Q: What surface of the target does this minibinder cover?

A: The target is ribosomal silencing factor RsfS. The 67-residue helical binder covers a largely hydrophobic stretch of its strands, along with neighboring loops and helices. Every structure and binding effect described here is computed, not measured.

Q: The target sequence is: MELNAAIELVTKTLDDGKARDIQVIDVTGLASFTDCMVVATGTSTTHVKALGGMVEQAFKDANDPCLGAESGPQPEWMLVDHGNIVIHVMTEQARAYYSLEKLWQVKDDAPKATVDSSNV

The starting binder is: RREFYRRRKYSALRFLVENGLFEELDPPVQPAFEAFKRTGSELSAIRVLSFFPDARLDRFFREARRR

Predicted complex (target, then binder):
């Protein structure tokens, strides 16, 4: 599945599932393990798992299943790995605690992805 | 292509673990890191890597090499 199509599928699925504050983070040039991360908030650990499951199922229905998915021992943080896109669904408290957005979106107005980010 | 990059990052993380070069991990990273130490799974590695832009990880690797 093409990356932009995967982003659209994921964001639509999360929105349909009533996820909050869906954010797409382009990490191309900043990371080599993926190109894009999507972060969204669920209202409870049960909702977080359900949203992750909906994303998993959406990829299955498109005949392009994800590589893996896990709520792990941290039920407040569901991870779905689709290779070029990784999806993080978290409770509001977990999202503030882990603060992934700060790590990947802190930059000095330079164009995305092309700056030497060695100062981080 | 993605698999090649991930295998290199997984090996770099494993090297850092085996050499004890993760002391400045923020508390939020510690549970993901401990899961990676315990299992070595790709999903646990992805959780850890989500806290480390390549430049940050390369810095840790370079410092490990200087020991």
């Amino acid at each position: 599945m093409e990356l932009n199509a995967a982003i659209e599928l994921v964001t639509k699925t999360l929105d349909d599932g009533k996820a909050r504050d869906i954010q797409v983070i382009d990490v191309t040039g900043l990371a080599s393990f993926t190109d894009c991360m999507v972060v969204a908030t669920g209202t409870s650990t049960t909702h977080v798992k359900a949203l992750g499951g909906m994303v998993e199922q959406a990829f299955k229905d498109a005949n392009d299943p994800c590589l893996g998915a896990e709520s792990g021992p941290q039920p407040e943080w569901m991870l779905v790995d689709h290779g070029n896109i990784v999806i993080h669904v978290m409770t509001e408290q977990a999202r503030a605690y882990y603060s992934l957005e700060k790590l990947w979106q802190v930059k000095d107005d330079a164009p995305k992805a092309t700056v030497d980010s060695s100062n981080v | 292509r993605r698999e090649f990059y991930r295998r290199r990052k997984y090996s770099a993380l494993r090297f850092l673990v085996e050499n004890g070069l993760f002391e400045e991990l923020d508390p939020p990273v510690q549970p993901a890191f401990e899961a990676f130490k315990r299992t070595g799974s790709e999903l646990s590695a992805i959780r850890v890597l989500s806290f480390f832009p390549d430049a940050r990880l390369d810095r840790f690797f370079r410092e490990a090499r200087r020991r």

What does the binder mutant Y5F/R47E/L49K do?

A: Originally, Y5 touches target S32, L49 rests on target F33, and R47 forms a salt bridge with target E70. Predicted binding is greatly reduced, and no reliable complex emerges. Charge repulsion from E70 and a lysine against F33 are both plausible causes.

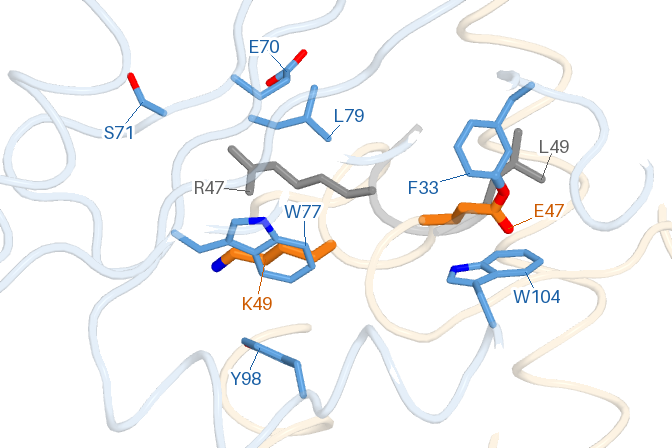
R47E and L49K near target F33, E70 and W77, with old side chains gray, new ones orange and target residues blue. In every panel, a dashed line is a polar contact in that particular model; the text goes by what most predictions agree on, which may be fewer bonds.

Q: What about A12Q?

A: A12, in the first helix, has no lasting target contact. Predicted affinity rises, making this the running best. Q12 makes no lasting contact either, and although binder R2 now packs against target N84, the contacts do not clearly explain the gain.

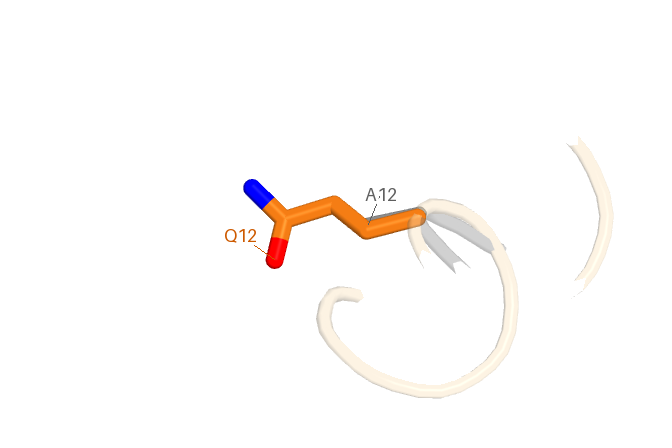
A12Q, with no target residue near enough to draw.

Q: With Q12 carried forward, how does R6K/A32G/L49N fare?

A: R6 pairs with target D81 and hydrogen-bonds to the target backbone at F33 and G83. L49 also touches F33, while A32 has no regular partner. The mutant comes out far behind in the prediction, without a dependable pose. Lysine may miss arginine's hydrogen bonds, glycine may loosen the helix, and asparagine may suit F33 poorly.

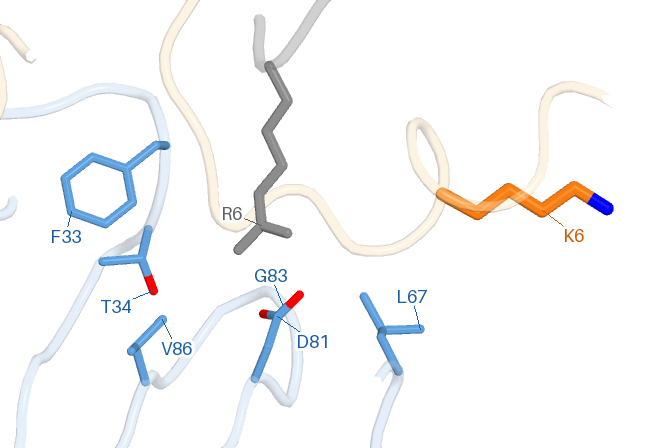
R6K laid onto the earlier design's pose, near target F33, D81 and G83.

Q: And A35D?

A: A35, in the second helix, makes no consistent contact. Predicted binding is essentially unchanged, and the mutation is not kept. The new aspartate touches target P73 but sits near the like charge of target E70, so the effects may cancel.

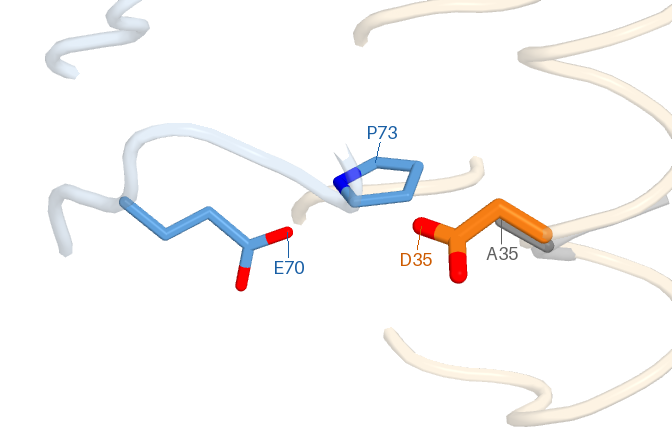
A35D beside target E70 and P73.

Q: What happens with R6Y/P27V/L43M?

A: R6 holds target D81, P27 grazes target Y97, and L43 lies across target G68, A69, E70 and L79. Predicted affinity falls. M43 additionally reaches D81 and V27 has no stable contact, while Y6 only rests against target F33. Losing arginine's polar bonds may contribute.

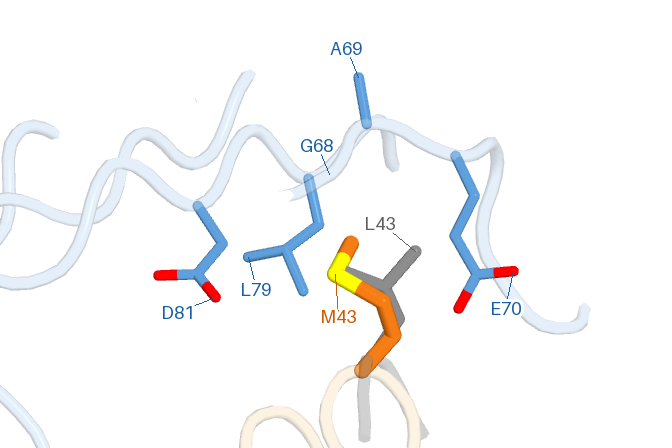
L43M near target G68, A69, E70, L79 and D81.

Q: How about P28E/L43Y/F51A?

A: P28 touches target Y97 and Y98, L43 covers the strands, and F51 nestles among target W77, Y98, L100 and L103. This mutant is far inferior by the score and cannot be placed confidently. Alanine probably leaves that hydrophobic patch unfilled, though the added charge and bulk may also matter.

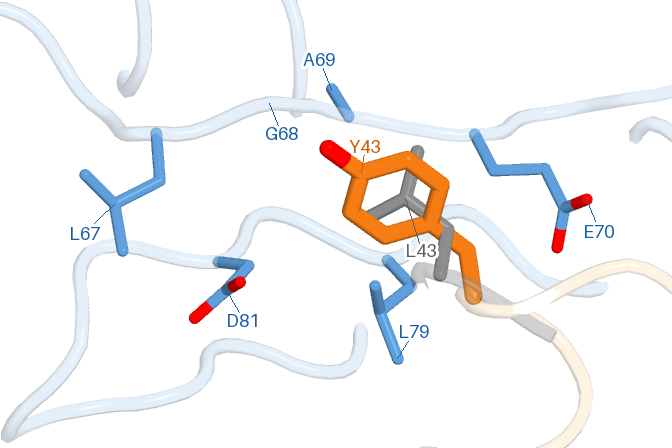
L43Y near target G68, A69, E70 and L79.

Q: What does R6M do alone?

A: It replaces the arginine bonded to target D81, F33 and G83, and is predicted to be harmful. M6 only brushes F33, and binder R2 shifts its salt bridge from target D35 to D81, as in the mutant containing R6Y. This site apparently wants arginine's combination of reach, charge and hydrogen-bond donors.

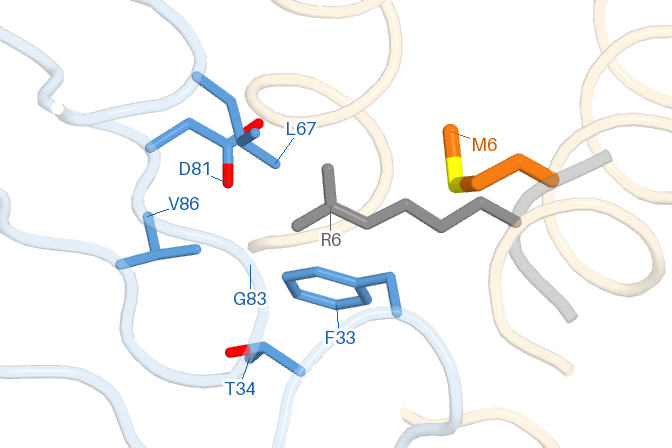
R6M near target F33, D81 and G83.

Q: And K9H/L49I/P53Y?

A: K9 skims target S32, L49 meets target F33, and P53 leans on target W104. Predicted binding is reduced. H9 loses its contact, I49 retains F33, and Y53 adds target L30, while binder S50 leaves target L100. These mixed changes point to no clear cause.

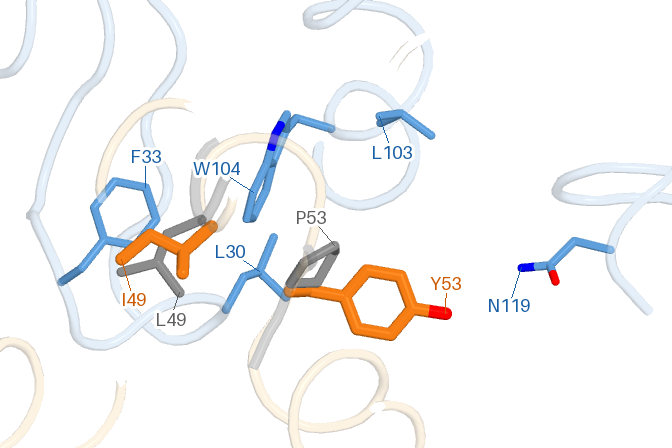
P53Y and L49I near target L30, F33 and W104.

Q: What comes of L43V?

A: L43, in the third helix, spans target G68, A69, E70 and L79. The mutation is predicted to be harmless, but is not adopted. Valine keeps all these partners except A69, so a smaller hydrophobic side chain seems sufficient.

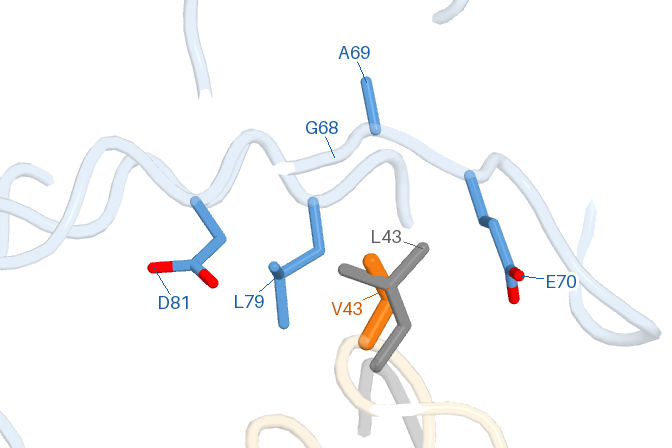
L43V near target G68, A69, E70 and L79.

Q: How does R2K/P28S/F51L compare?

A: R2 engages target S32 through D35, plus N84, while P28 and F51 lie against the aromatic patch around target Y98. The mutant comes out behind in the prediction. K2 retains only target T34 and D35, S28 loses Y98, and L51 misses target L100 and L103. Any of these losses could contribute.

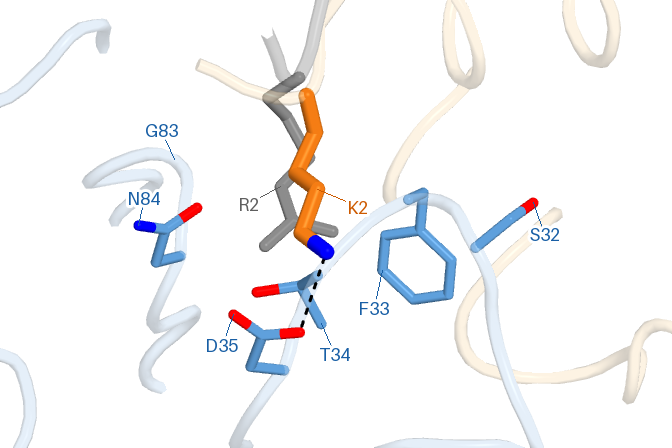
R2K near target S32, T34, D35 and N84.

Q: What about R47V?

A: Besides pairing with target E70, R47 hydrogen-bonds to the target backbone at E70 and W77 and lies along W77 and L79. Predicted affinity falls. Valine touches target P73 and W77, but its side chain cannot make those polar bonds, which likely explains the loss.

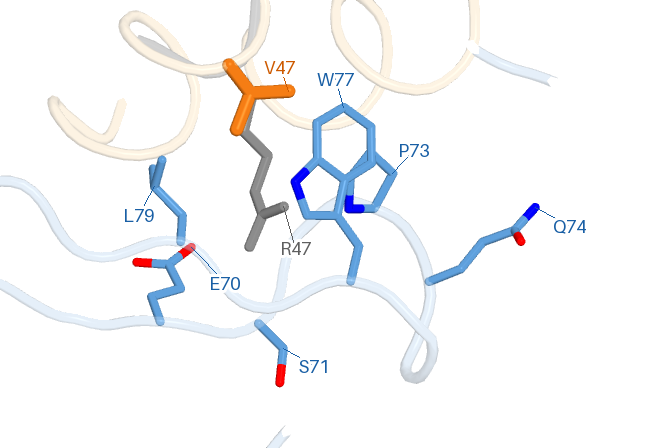
R47V near target E70, P73, W77 and L79.

Q: How does Y5E fare?

A: Y5, in the first helix, rests against target S32. Predicted binding is about unchanged, and the running best keeps its tyrosine. Glutamate touches S32 too, suggesting that this contact needs no aromatic ring.

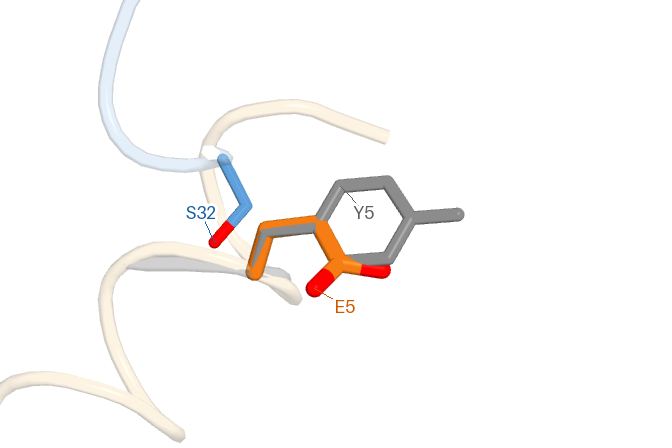
Y5E beside target S32.

Q: And I46S/P53Y/D54M?

A: I46 sits against target F33, L79 and V86, P53 touches target W104, and D54 hydrogen-bonds with target L30 and S32. Predicted binding is sharply reduced, with no trustworthy pose. Serine may give up hydrophobic packing and methionine the bonds to S32, but the mutations' effects cannot be separated.

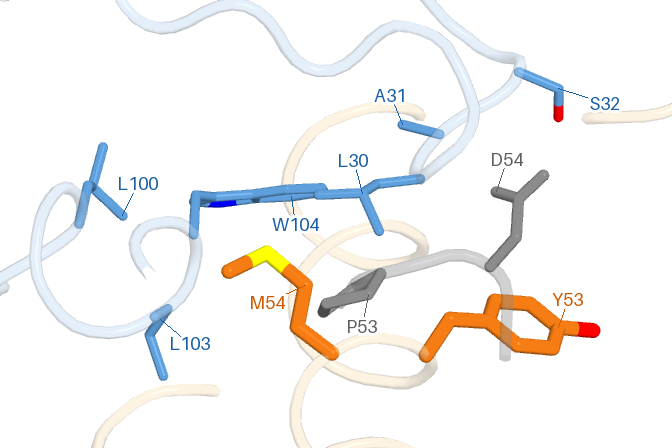
D54M and P53Y laid onto the earlier design's pose, near target L30, A31, S32 and W104.

Q: What does L43N/R47V/F52V do?

A: L43 and R47 both meet target E70 and L79, while F52, in a loop, grazes target W104. The mutant is inferior by the score. N43 hydrogen-bonds to E70 but leaves target G68 and A69, V52 still brushes W104, and V47 again lacks arginine's polar bonds. Since R47V alone is predicted to be harmful, it may account for the drop.

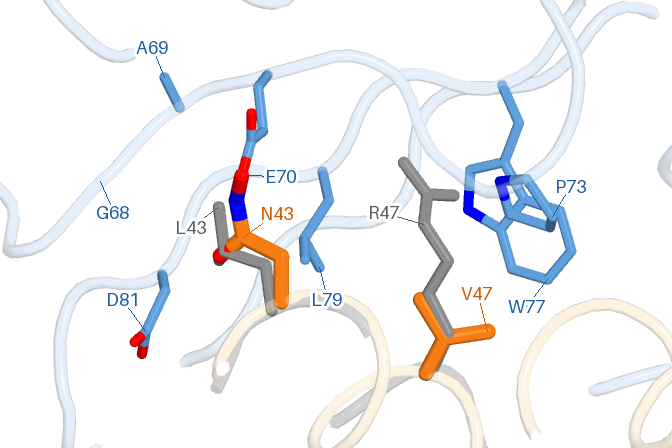
R47V and L43N near target E70, P73, W77 and L79.

Q: What happens with A32V?

A: A32, in the second helix, has no regular partner on the target. Predicted binding is roughly unchanged, so alanine stays. Valine reaches target W77 and Y98, and binder S50 gains a hydrogen bond to target H88, but these extra contacts bring no evident benefit.

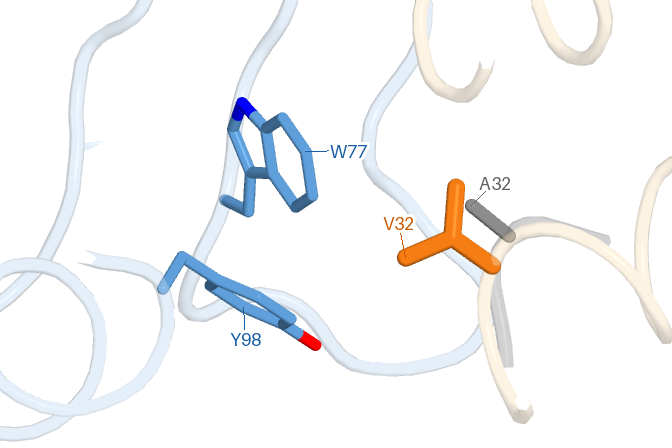
A32V near target W77 and Y98.

Q: How about R1S/K37R/L43V?

A: Neither R1, at the chain's start, nor K37, in the second helix, contacts the target consistently, and L43 lies over the strands. Predicted binding is greatly improved, and this becomes the running best. S1 and R37 also lack lasting contacts, and V43 keeps leucine's partners. Elsewhere, binder R2 gains a hydrogen bond to the backbone of target F33, Y5 packs against that residue, and the backbone of P27 bonds to target Y97, while some other packing is lost. The binder may settle differently, but no single mutation can be credited, and L43V alone is neutral in the prediction.

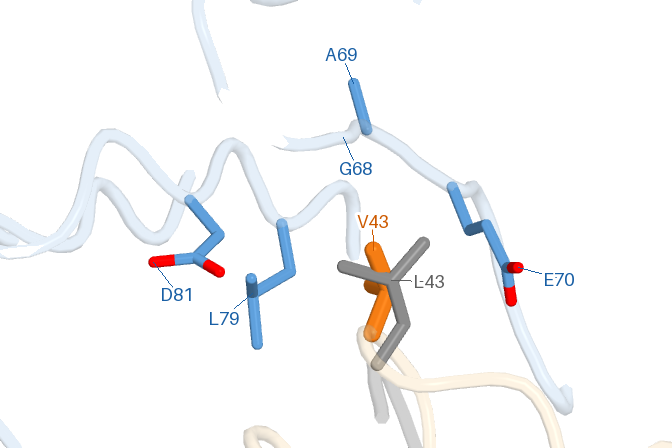
L43V near target G68, A69, E70, L79 and D81.

Q: With those mutations carried forward, what does A32V do?

A: Here A32 lightly touches target P73. The mutant comes out behind in the prediction and is dropped. Valine packs against P73, and binder P28 and V29 gain contacts with target Y97 and Y98. However, R2 and Y5 lose their new interactions with target F33, and R6 stops packing against target G83. The larger side chain may nudge the binder away from those loops, a cost not seen in the earlier background.

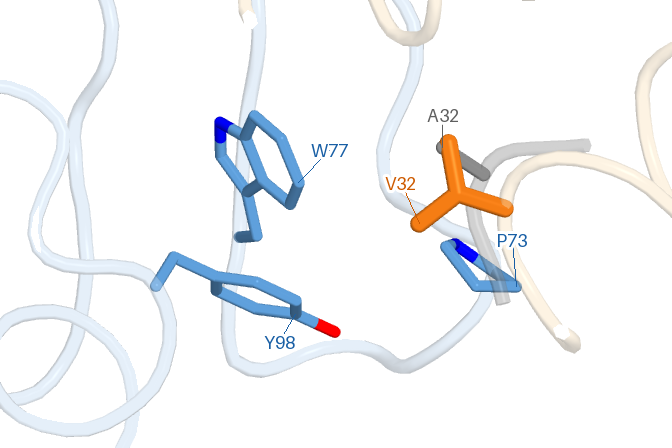
A32V near target P73, W77 and Y98.

Q: Which design is best overall?

A: It carries R1S/A12Q/K37R/L43V, comes out far ahead of the start in the prediction, and has a confidently modelled interface. Its sequence is: SREFYRRRKYSQLRFLVENGLFEELDPPVQPAFEAFRRTGSEVSAIRVLSFFPDARLDRFFREARRR

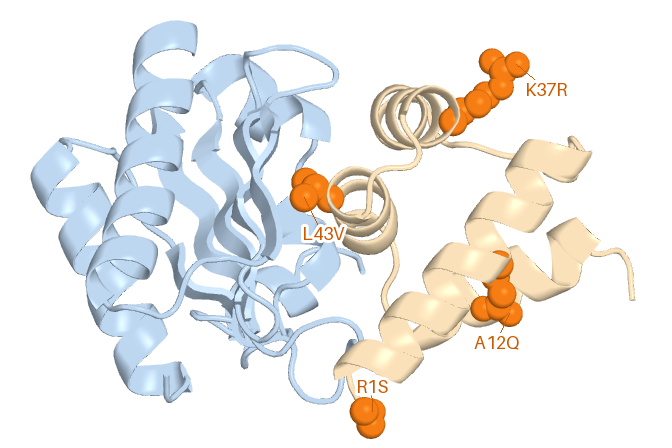
The final complex, with the target pale blue, the binder pale orange and side chains that differ from the start as orange spheres.

Q: What does this target want from a binder?

A: The predictions favor a hydrophobic center flanked by polar anchors. The clearest evidence is for arginine at binder positions 6 and 47. R6 pairs with target D81 and bonds to the nearby backbone. R47 bonds to the target backbone at E70, G72 and W77 in the final design, where its salt bridge is absent.

Evidence from combined mutations is less certain, but supports hydrophobic I46 and L49 against target F33, aromatic F51 among target W77, Y98, L100 and L103, and prolines 28 and 53 beside target aromatic rings. It also supports R2 and D54 as hydrogen-bonding partners for the target loop around S32. Binder position 43 accepts leucine or valine, and position 5 tolerates glutamate in the background tried.

The predictions argue against removing the arginine anchors, making the hydrophobic center smaller or polar, and putting valine at binder position 32 in the final design. Extra contacts alone do not ensure better predicted binding, and positions away from the interface deserve attention, since both predicted gains include mutations there.